# Side-chain replacements in a nanobody against flagellar FliJ

The target is the flagellar protein FliJ from Nannocystis, or possibly one domain of it. The site examined here is helical and spans residues from two separate stretches of its chain.

Target sequence: MDPKQQALQFYQSLGAADELSRKLLTRAAQVQRGRAAALQRRIDDLDKGGTPKEELAKLEAEMERRKTLAGNYDKLESVIGKAITLRAQLDEQKFK

The binder is a 112-residue nanobody, numbered sequentially rather than by an antibody scheme.

Starting sequence: EVQLVESGGGLVQAGGSLRLSCVASGINIGLNLMAWYRQPPGNERDWVATIFVGIIAAADSVKGRFTVSRDNAKNTLYLQMNSLEPEDTATYYCWDFQSKIWGQGTLVTVSS

Predicted starting complex, target first:
């Protein structure tokens, strides 16, 4: 298959694969936020029980790491959406 | 066959810089949605930066410090990493969203 046809097949398939990736990223963000919420509840319970601040700090760091992962998943999902839109605009201009 | 080969990792002092390379074969990186990911020791692989045509984006933790770019003539993706911090210690991977191929990774260790 020549490079031009290979590129065209890739562009035509990009949207479907990228939409699946967006759904998976949305689900992954939800999972990480759920894990962060569970850690917050555990931190609250342990704090009430007198757990030392140093031990709570480890759980707080893990909670913040989960929130960071979720935010990165959301940002990447948004970037993929923009890429799909740009591709559609370029295809439309090519046919004008 | 699609292959992605990362290089440029190593040991660097905090505040230092590294440039990572990802040489691709079997695809044209100028046409693909490409990304850098990293996996810190003991943690999940996480997104770092993405490039597609005129779209460039990076995770908030590296924004302003890391720059993704490419050289289409060399079919090579780059990650310029400046102002490195110990938290940037990880194995860095190149990823192609179309072929769903990872490279083998290149280790970056940032010491204080």

All structures and outcomes here are computed predictions, not measurements. Each trial alters the best design so far, called the working design, and is compared with it. The starting design has no reliably predicted pose on the target.

## 1. Phe52 to Tyr

Replacing Phe52 with Tyr in CDR2 is expected to strengthen the complex. A credible pose emerges, with the new ring lying against target Ala83, Leu86 and Arg87. The added hydroxyl plausibly suits a patch that is partly hydrophobic and partly charged. Tyr52 enters the working design.

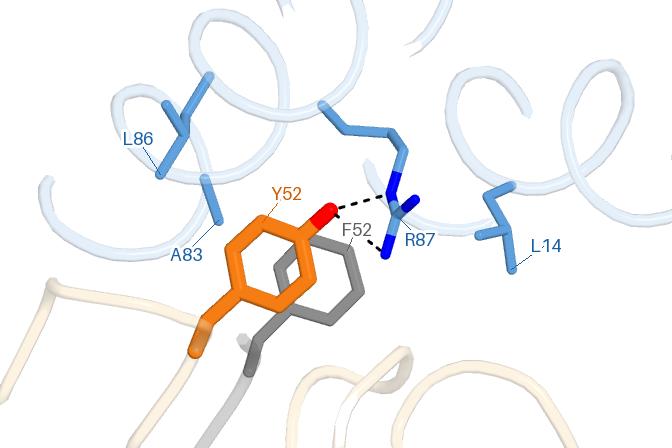
Phe52 to Tyr beside target Ala83, Leu86 and Arg87, with the old side chain gray, the new one orange and target residues blue. Dashes in these pictures mark polar contacts in a single prediction; the discussion ignores those that don't recur across predictions.

## 2. Tyr52 to His

With Tyr52 changed to His, interaction with the target is predicted to be disfavoured. The pose becomes uncertain, perhaps because the smaller, more polar ring covers target Ala83, Leu86 and Arg87 less well. Tyr52 stays.

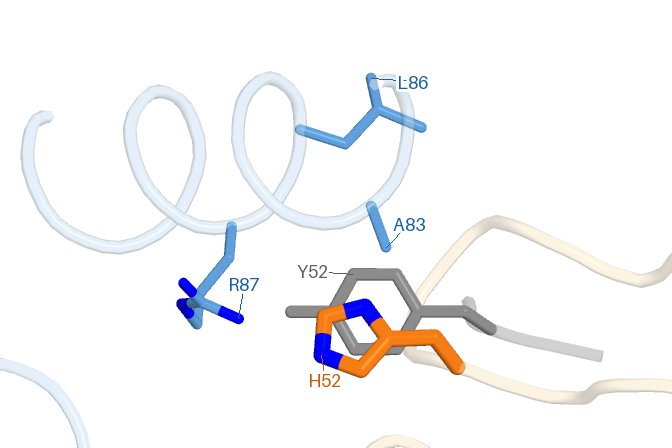
Tyr52 to His, with target Ala83, Leu86 and Arg87.

## 3. Tyr52 to Leu

If Tyr52 is replaced by Leu, the nanobody is predicted to bind far worse. Again no dependable pose remains. Leucine offers neither a flat ring nor a polar tip, suggesting that hydrophobicity alone is insufficient here. Tyr52 is retained.

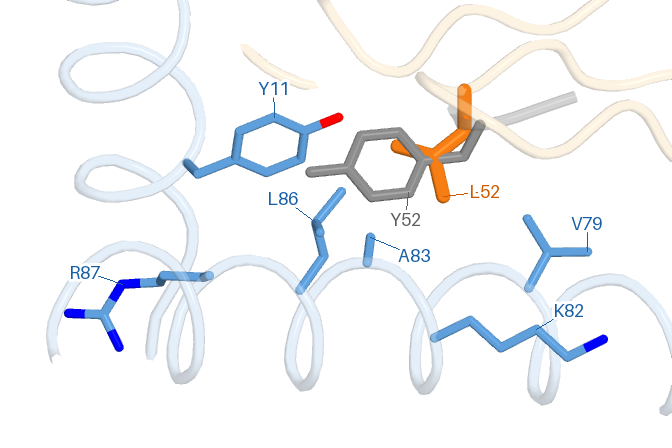
Tyr52 to Leu near target Ala83, Leu86 and Arg87.

## 4. Leu31 to Trp and Tyr52 to Leu

For Leu31 to Trp in CDR1 together with Tyr52 to Leu, the computed verdict is a severely impaired binder. Leu31 only grazes target Tyr11 and Arg87, and the variant cannot be placed reliably. Since Leu52 alone already loses the pose, Trp31 is shown only not to rescue it. Neither is kept.

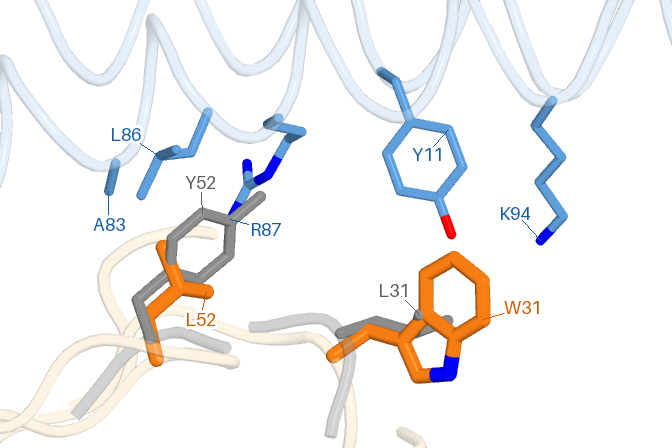
Leu31 to Trp and Tyr52 to Leu, with target Tyr11, Ala83, Leu86 and Arg87.

## 5. Asn32 to Ile and Leu33 to Arg

The CDR1 replacements Asn32 to Ile and Leu33 to Arg are expected to weaken the complex greatly. Asn32 has no consistent target contact, whereas Leu33 rests on target Ile80. A charge against that hydrophobic residue could explain why the pose dissolves, although the two effects cannot be separated. Both are discarded.

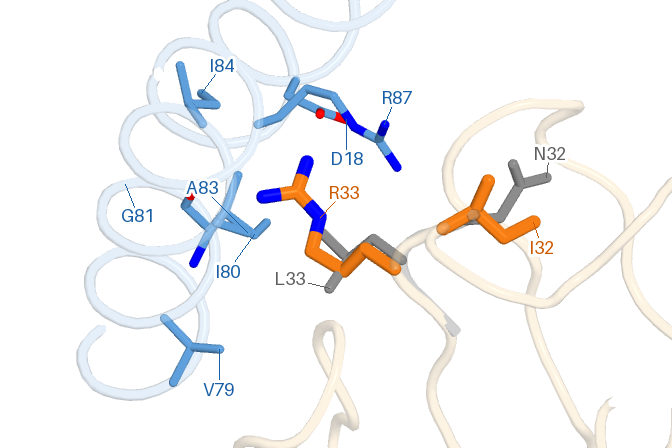
Asn32 to Ile and Leu33 to Arg, laid onto the earlier design's pose near target Ile80 and Ala83.

## 6. Gln98 to Gly and Lys100 to Arg

With Gln98 to Gly and Lys100 to Arg in CDR3, interaction is predicted to be favoured. Gln98 packs against target Leu14, while Gly only brushes Leu14 and Ala17. Arg100 keeps the lysine's hydrogen bond to target Ser21 and adds packing on Leu20.

In the binder's framework, Glu44 gains a salt bridge to target Arg65 and contact with Leu69, and Arg45 gains a backbone hydrogen bond to target Tyr73. The nanobody may be seating better overall, but neither replacement can be credited alone. Both are carried forward.

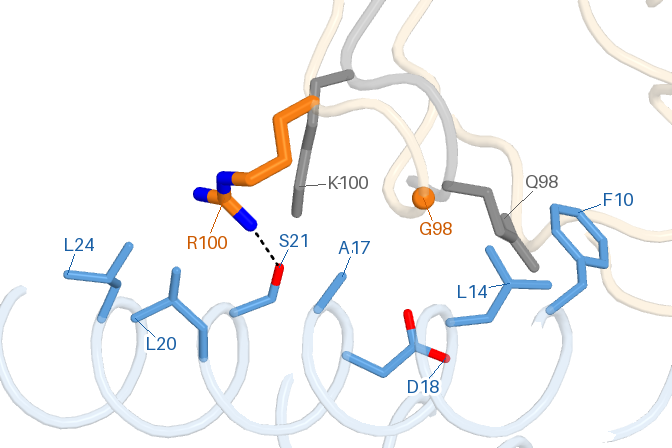
Gln98 to Gly and Lys100 to Arg, with target Leu14, Ala17, Leu20 and Ser21.

## 7. Arg100 to Tyr

Given Arg100 to Tyr, the nanobody is predicted to bind worse. Tyrosine preserves the contacts with target Leu20 and Ser21, and adds packing on Ala17 and hydrogen bonds to the backbone of Ala17 and Ser21. However, binder Asn43 and Glu44 lose their contact and salt bridge, respectively, with target Arg65. The distant loss may outweigh the local gain. Arg100 stays.

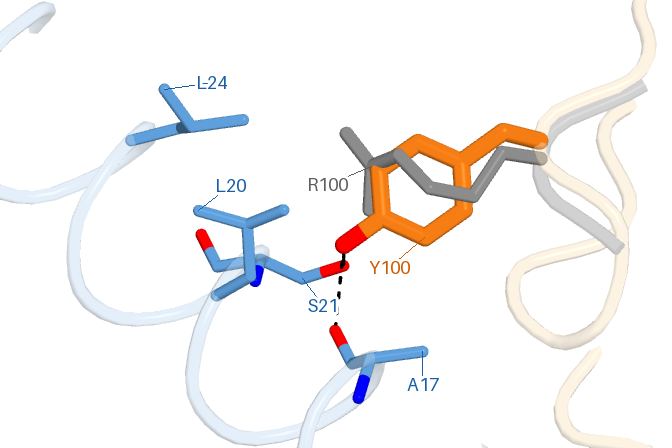
Arg100 to Tyr beside target Ala17, Leu20 and Ser21.

## 8. Ala57 to Trp and Ala58 to Tyr

For Ala57 to Trp and Ala58 to Tyr in CDR2, the computed verdict is an improved binder. Position 57 still packs on target Val79, and position 58 keeps its backbone hydrogen bond to target Lys75.

Elsewhere, binder Glu44 gains a hydrogen bond to target Gln32, binder Trp47 shifts from target Asn72 to Val79, and binder Ile55 leaves target Lys82 and Ala83. Fuller burial of Val79 is a possible explanation, with the credit unresolved between the two replacements. Both join the working design.

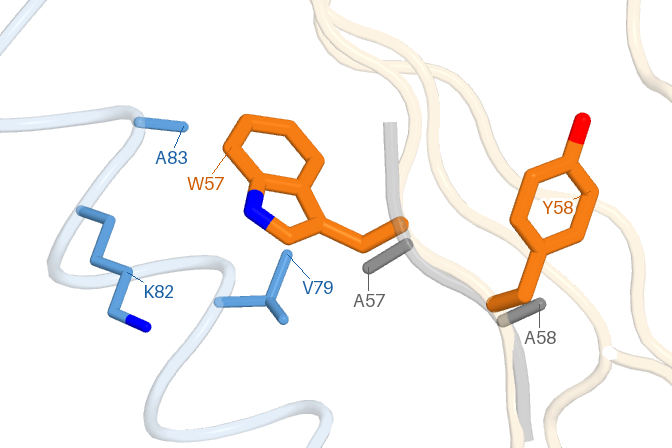
Ala57 to Trp and Ala58 to Tyr, with target Val79, Lys82 and Ala83.

## 9. Leu33 to Phe

Replacing Leu33 with Phe is expected to weaken the complex sharply. Leucine now fits against target Ile80 and Ala83, whereas phenylalanine yields no trustworthy pose. Both are hydrophobic, so the likely difficulty is the ring's size and shape. Leu33 remains.

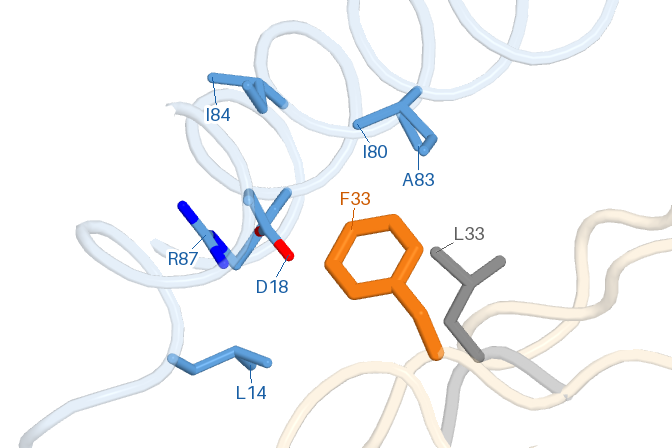
Leu33 to Phe near target Ile80 and Ala83.

## 10. Tyr52 to Leu and Val53 to Ile

Under Tyr52 to Leu with Val53 to Ile, interaction is predicted to be disfavoured. Leu52 reaches target Ala83 and Arg87 but loses Leu86, along with the hydrogen bond that Tyr52 now makes to Arg87. Position 53 skims target Leu90 either way. A pose survives this time, and binder Ile55 and Trp57 pick up target Leu86 and Ala83, respectively, apparently without compensating. Neither replacement is adopted.

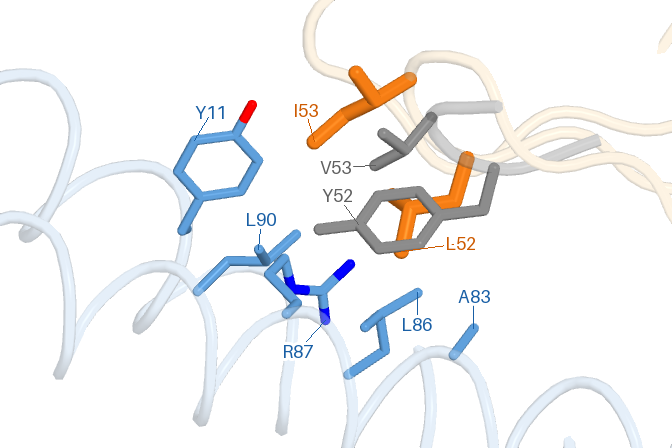
Tyr52 to Leu and Val53 to Ile, with target Ala83, Leu86, Arg87 and Leu90.

## 11. Asn32 to Tyr and Phe97 to Leu

If given Asn32 to Tyr and, in CDR3, Phe97 to Leu, the nanobody is predicted to bind worse. Tyr32 packs on target Phe10 and Leu14, where Asn barely reaches Leu14, and binder Trp47 gains a backbone hydrogen bond to target Asn72. Yet Leu97 retains only target Ile80, giving up Ser21 and Leu76, and binder Arg100 loses its bond to Ser21. The lost bridge between the target's two stretches may be the cost, though it is not tested alone. The pair is dropped.

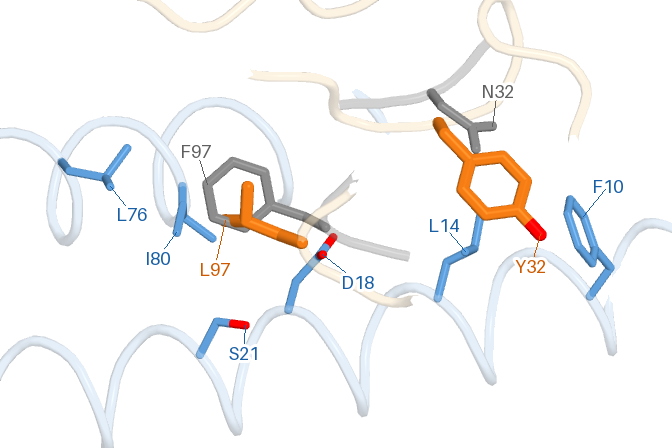
Asn32 to Tyr and Phe97 to Leu, with target Phe10, Leu14, Ser21, Leu76 and Ile80.

## 12. Tyr52 to Trp

For Tyr52 to Trp, the computed verdict is an impaired binder. The larger ring keeps target Leu86 and Arg87 and reaches Leu90, but cedes Ala83 to binder Trp57 and makes no hydrogen bond to Arg87. Extra surface seemingly cannot substitute for tyrosine's shape and hydroxyl. Tyr52 stays.

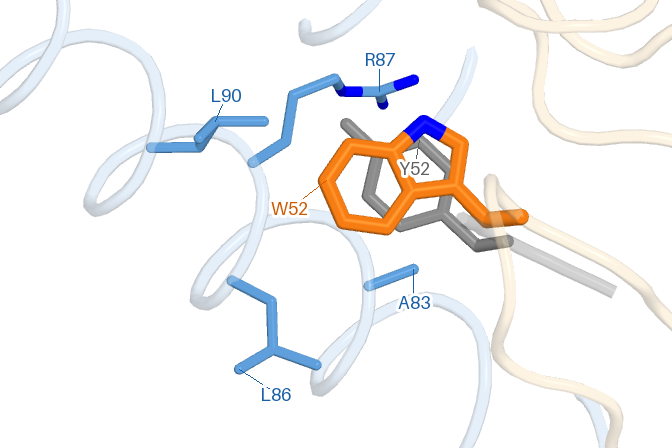
Tyr52 to Trp beside target Ala83, Leu86, Arg87 and Leu90.

## 13. Asn32 to Asp and Tyr52 to Arg

Asn32 to Asp with Tyr52 to Arg is expected to weaken the complex severely. No convincing pose is found. Arg52 would face the like charge of target Arg87, and Asp32 would bring a charge near target Leu14, so either could contribute. Both are discarded.

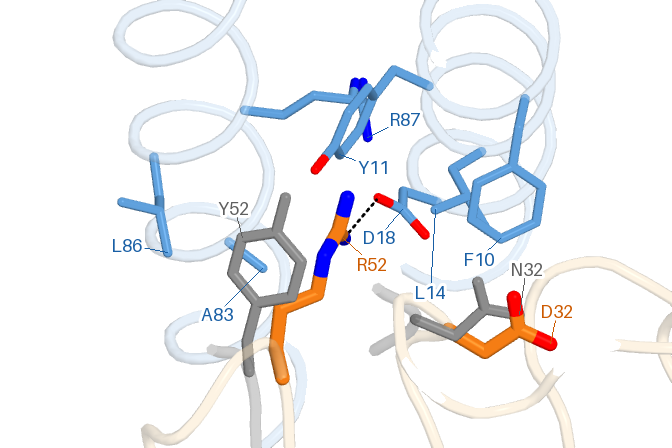
Asn32 to Asp and Tyr52 to Arg, with target Leu14, Ala83, Leu86 and Arg87.

## 14. Gly98 to Ala

With Gly98 changed to Ala, interaction is predicted to be favoured. Both residues make only glancing contact with target Leu14 and Ala17, so the contacts do not explain the gain. Alanine may steady CDR3 by restricting its backbone while adding little bulk. Ala98 is carried forward.

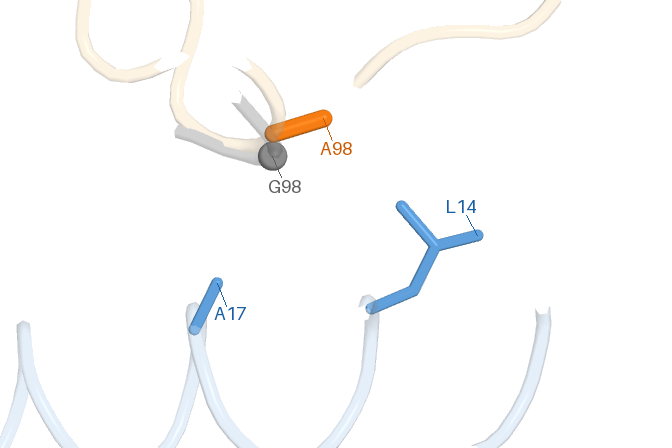
Gly98 to Ala near target Leu14 and Ala17.

## 15. Trp57 to Asp and Ala98 to Gly

Given Trp57 to Asp and Ala98 to Gly, the nanobody is predicted to bind far worse. Its pose is no longer dependable. The earlier working design holds a pose with Gly98, which points to Asp57 as the main cause, presumably because a carboxylate is a poor partner for target Val79. Neither is kept.

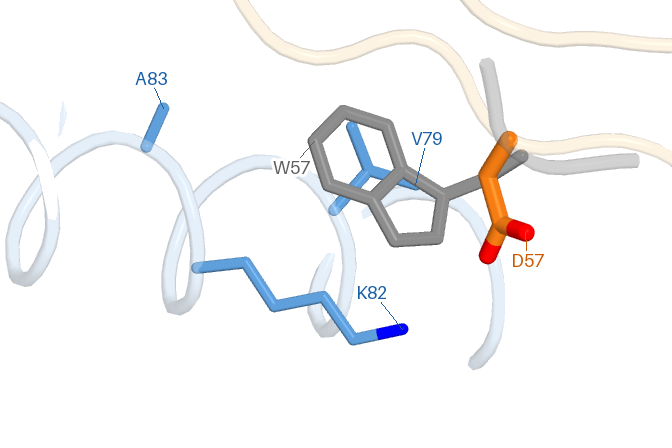
Trp57 to Asp, with target Val79, Lys82 and Ala83.

## 16. Tyr58 to Pro

For Tyr58 to Pro, the computed verdict is an impaired binder. The backbone hydrogen bond to target Lys75, available with both Ala and Tyr, disappears, probably because proline constrains the main chain. Binder Lys63 also ceases to lie near the like charge of Lys75, evidently too little relief to compensate. Tyr58 remains.

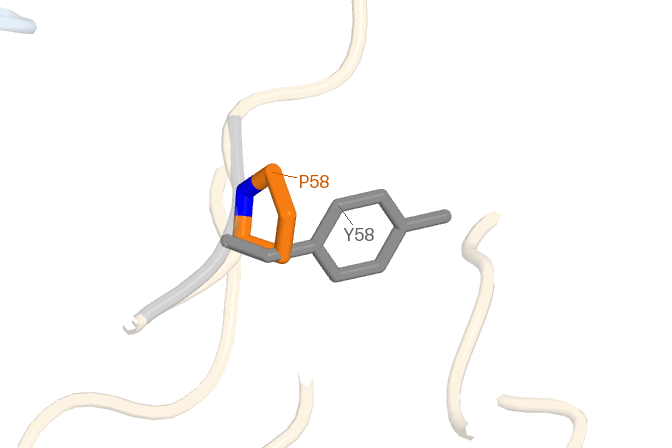
Tyr58 to Pro, with no target residue close enough to be drawn.

## 17. Val53 to Tyr and Arg100 to Ser

Val53 to Tyr with Arg100 to Ser is expected to weaken the complex greatly. Val53 now packs on target Leu90, and Arg100 hydrogen-bonds to target Ser21 and the Ala17 backbone, but the variant has no reliable pose. Tyrosine may crowd the first site, or serine fall short of the second. Both are discarded.

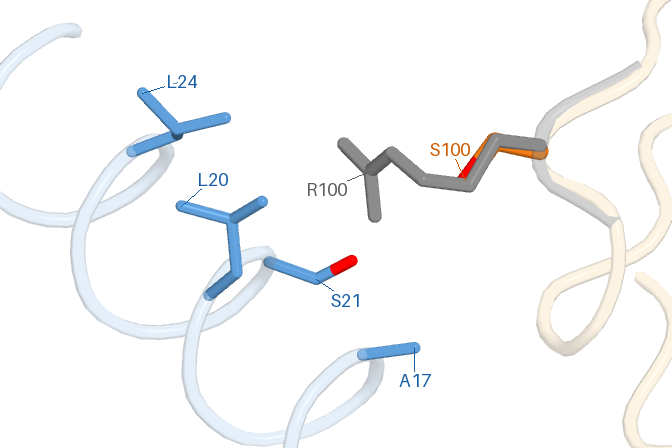
Val53 to Tyr and Arg100 to Ser, laid onto the earlier design's pose, in a close-up of position 100 with target Ala17, Leu20 and Ser21.

## The resulting design and what the target favours

The best design overall comes from trial 14 and differs from the start by Tyr52, Trp57, Tyr58, Ala98 and Arg100. It has a confidently modelled interface and is predicted to bind far better than the starting nanobody.

Final sequence: EVQLVESGGGLVQAGGSLRLSCVASGINIGLNLMAWYRQPPGNERDWVATIYVGIIWYADSVKGRFTVSRDNAKNTLYLQMNSLEPEDTATYYCWDFASRIWGQGTLVTVSS

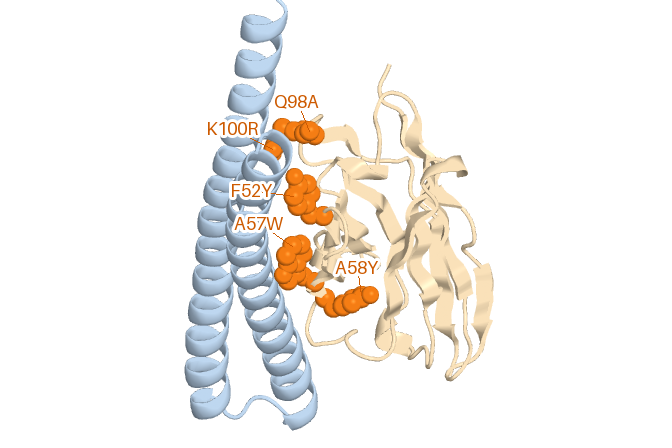
The final complex, with the target pale blue, the binder pale orange and side chains that differ from the start as orange spheres.

The predictions favour a binder that covers the hydrophobic stripe of target Leu76, Val79, Ile80, Ala83, Leu86 and Leu90 with well-fitted side chains. Tyrosine is preferred at binder position 52, combining packing with a hydrogen bond to target Arg87. Leucine suits position 33, while Phe97 spans the two target stretches and Trp47 and Trp57 cover target Val79. CDR3 favours a small alanine at 98 and a long hydrogen-bond donor, arginine, at 100.

The binder's framework, untested by replacement, supplies much of the remaining interface. Its Tyr37 rests on target Leu76, its Glu44 pairs with target Arg35, Arg65 and Arg66, and its Asp60 pairs with target Lys75, which also bonds to the backbone at binder position 58.

The predictions argue against charges facing the hydrophobic stripe, a bulky ring at 33, proline at 58 and every tested substitute for Tyr52. They also caution against adding local contacts at the expense of those elsewhere on the interface.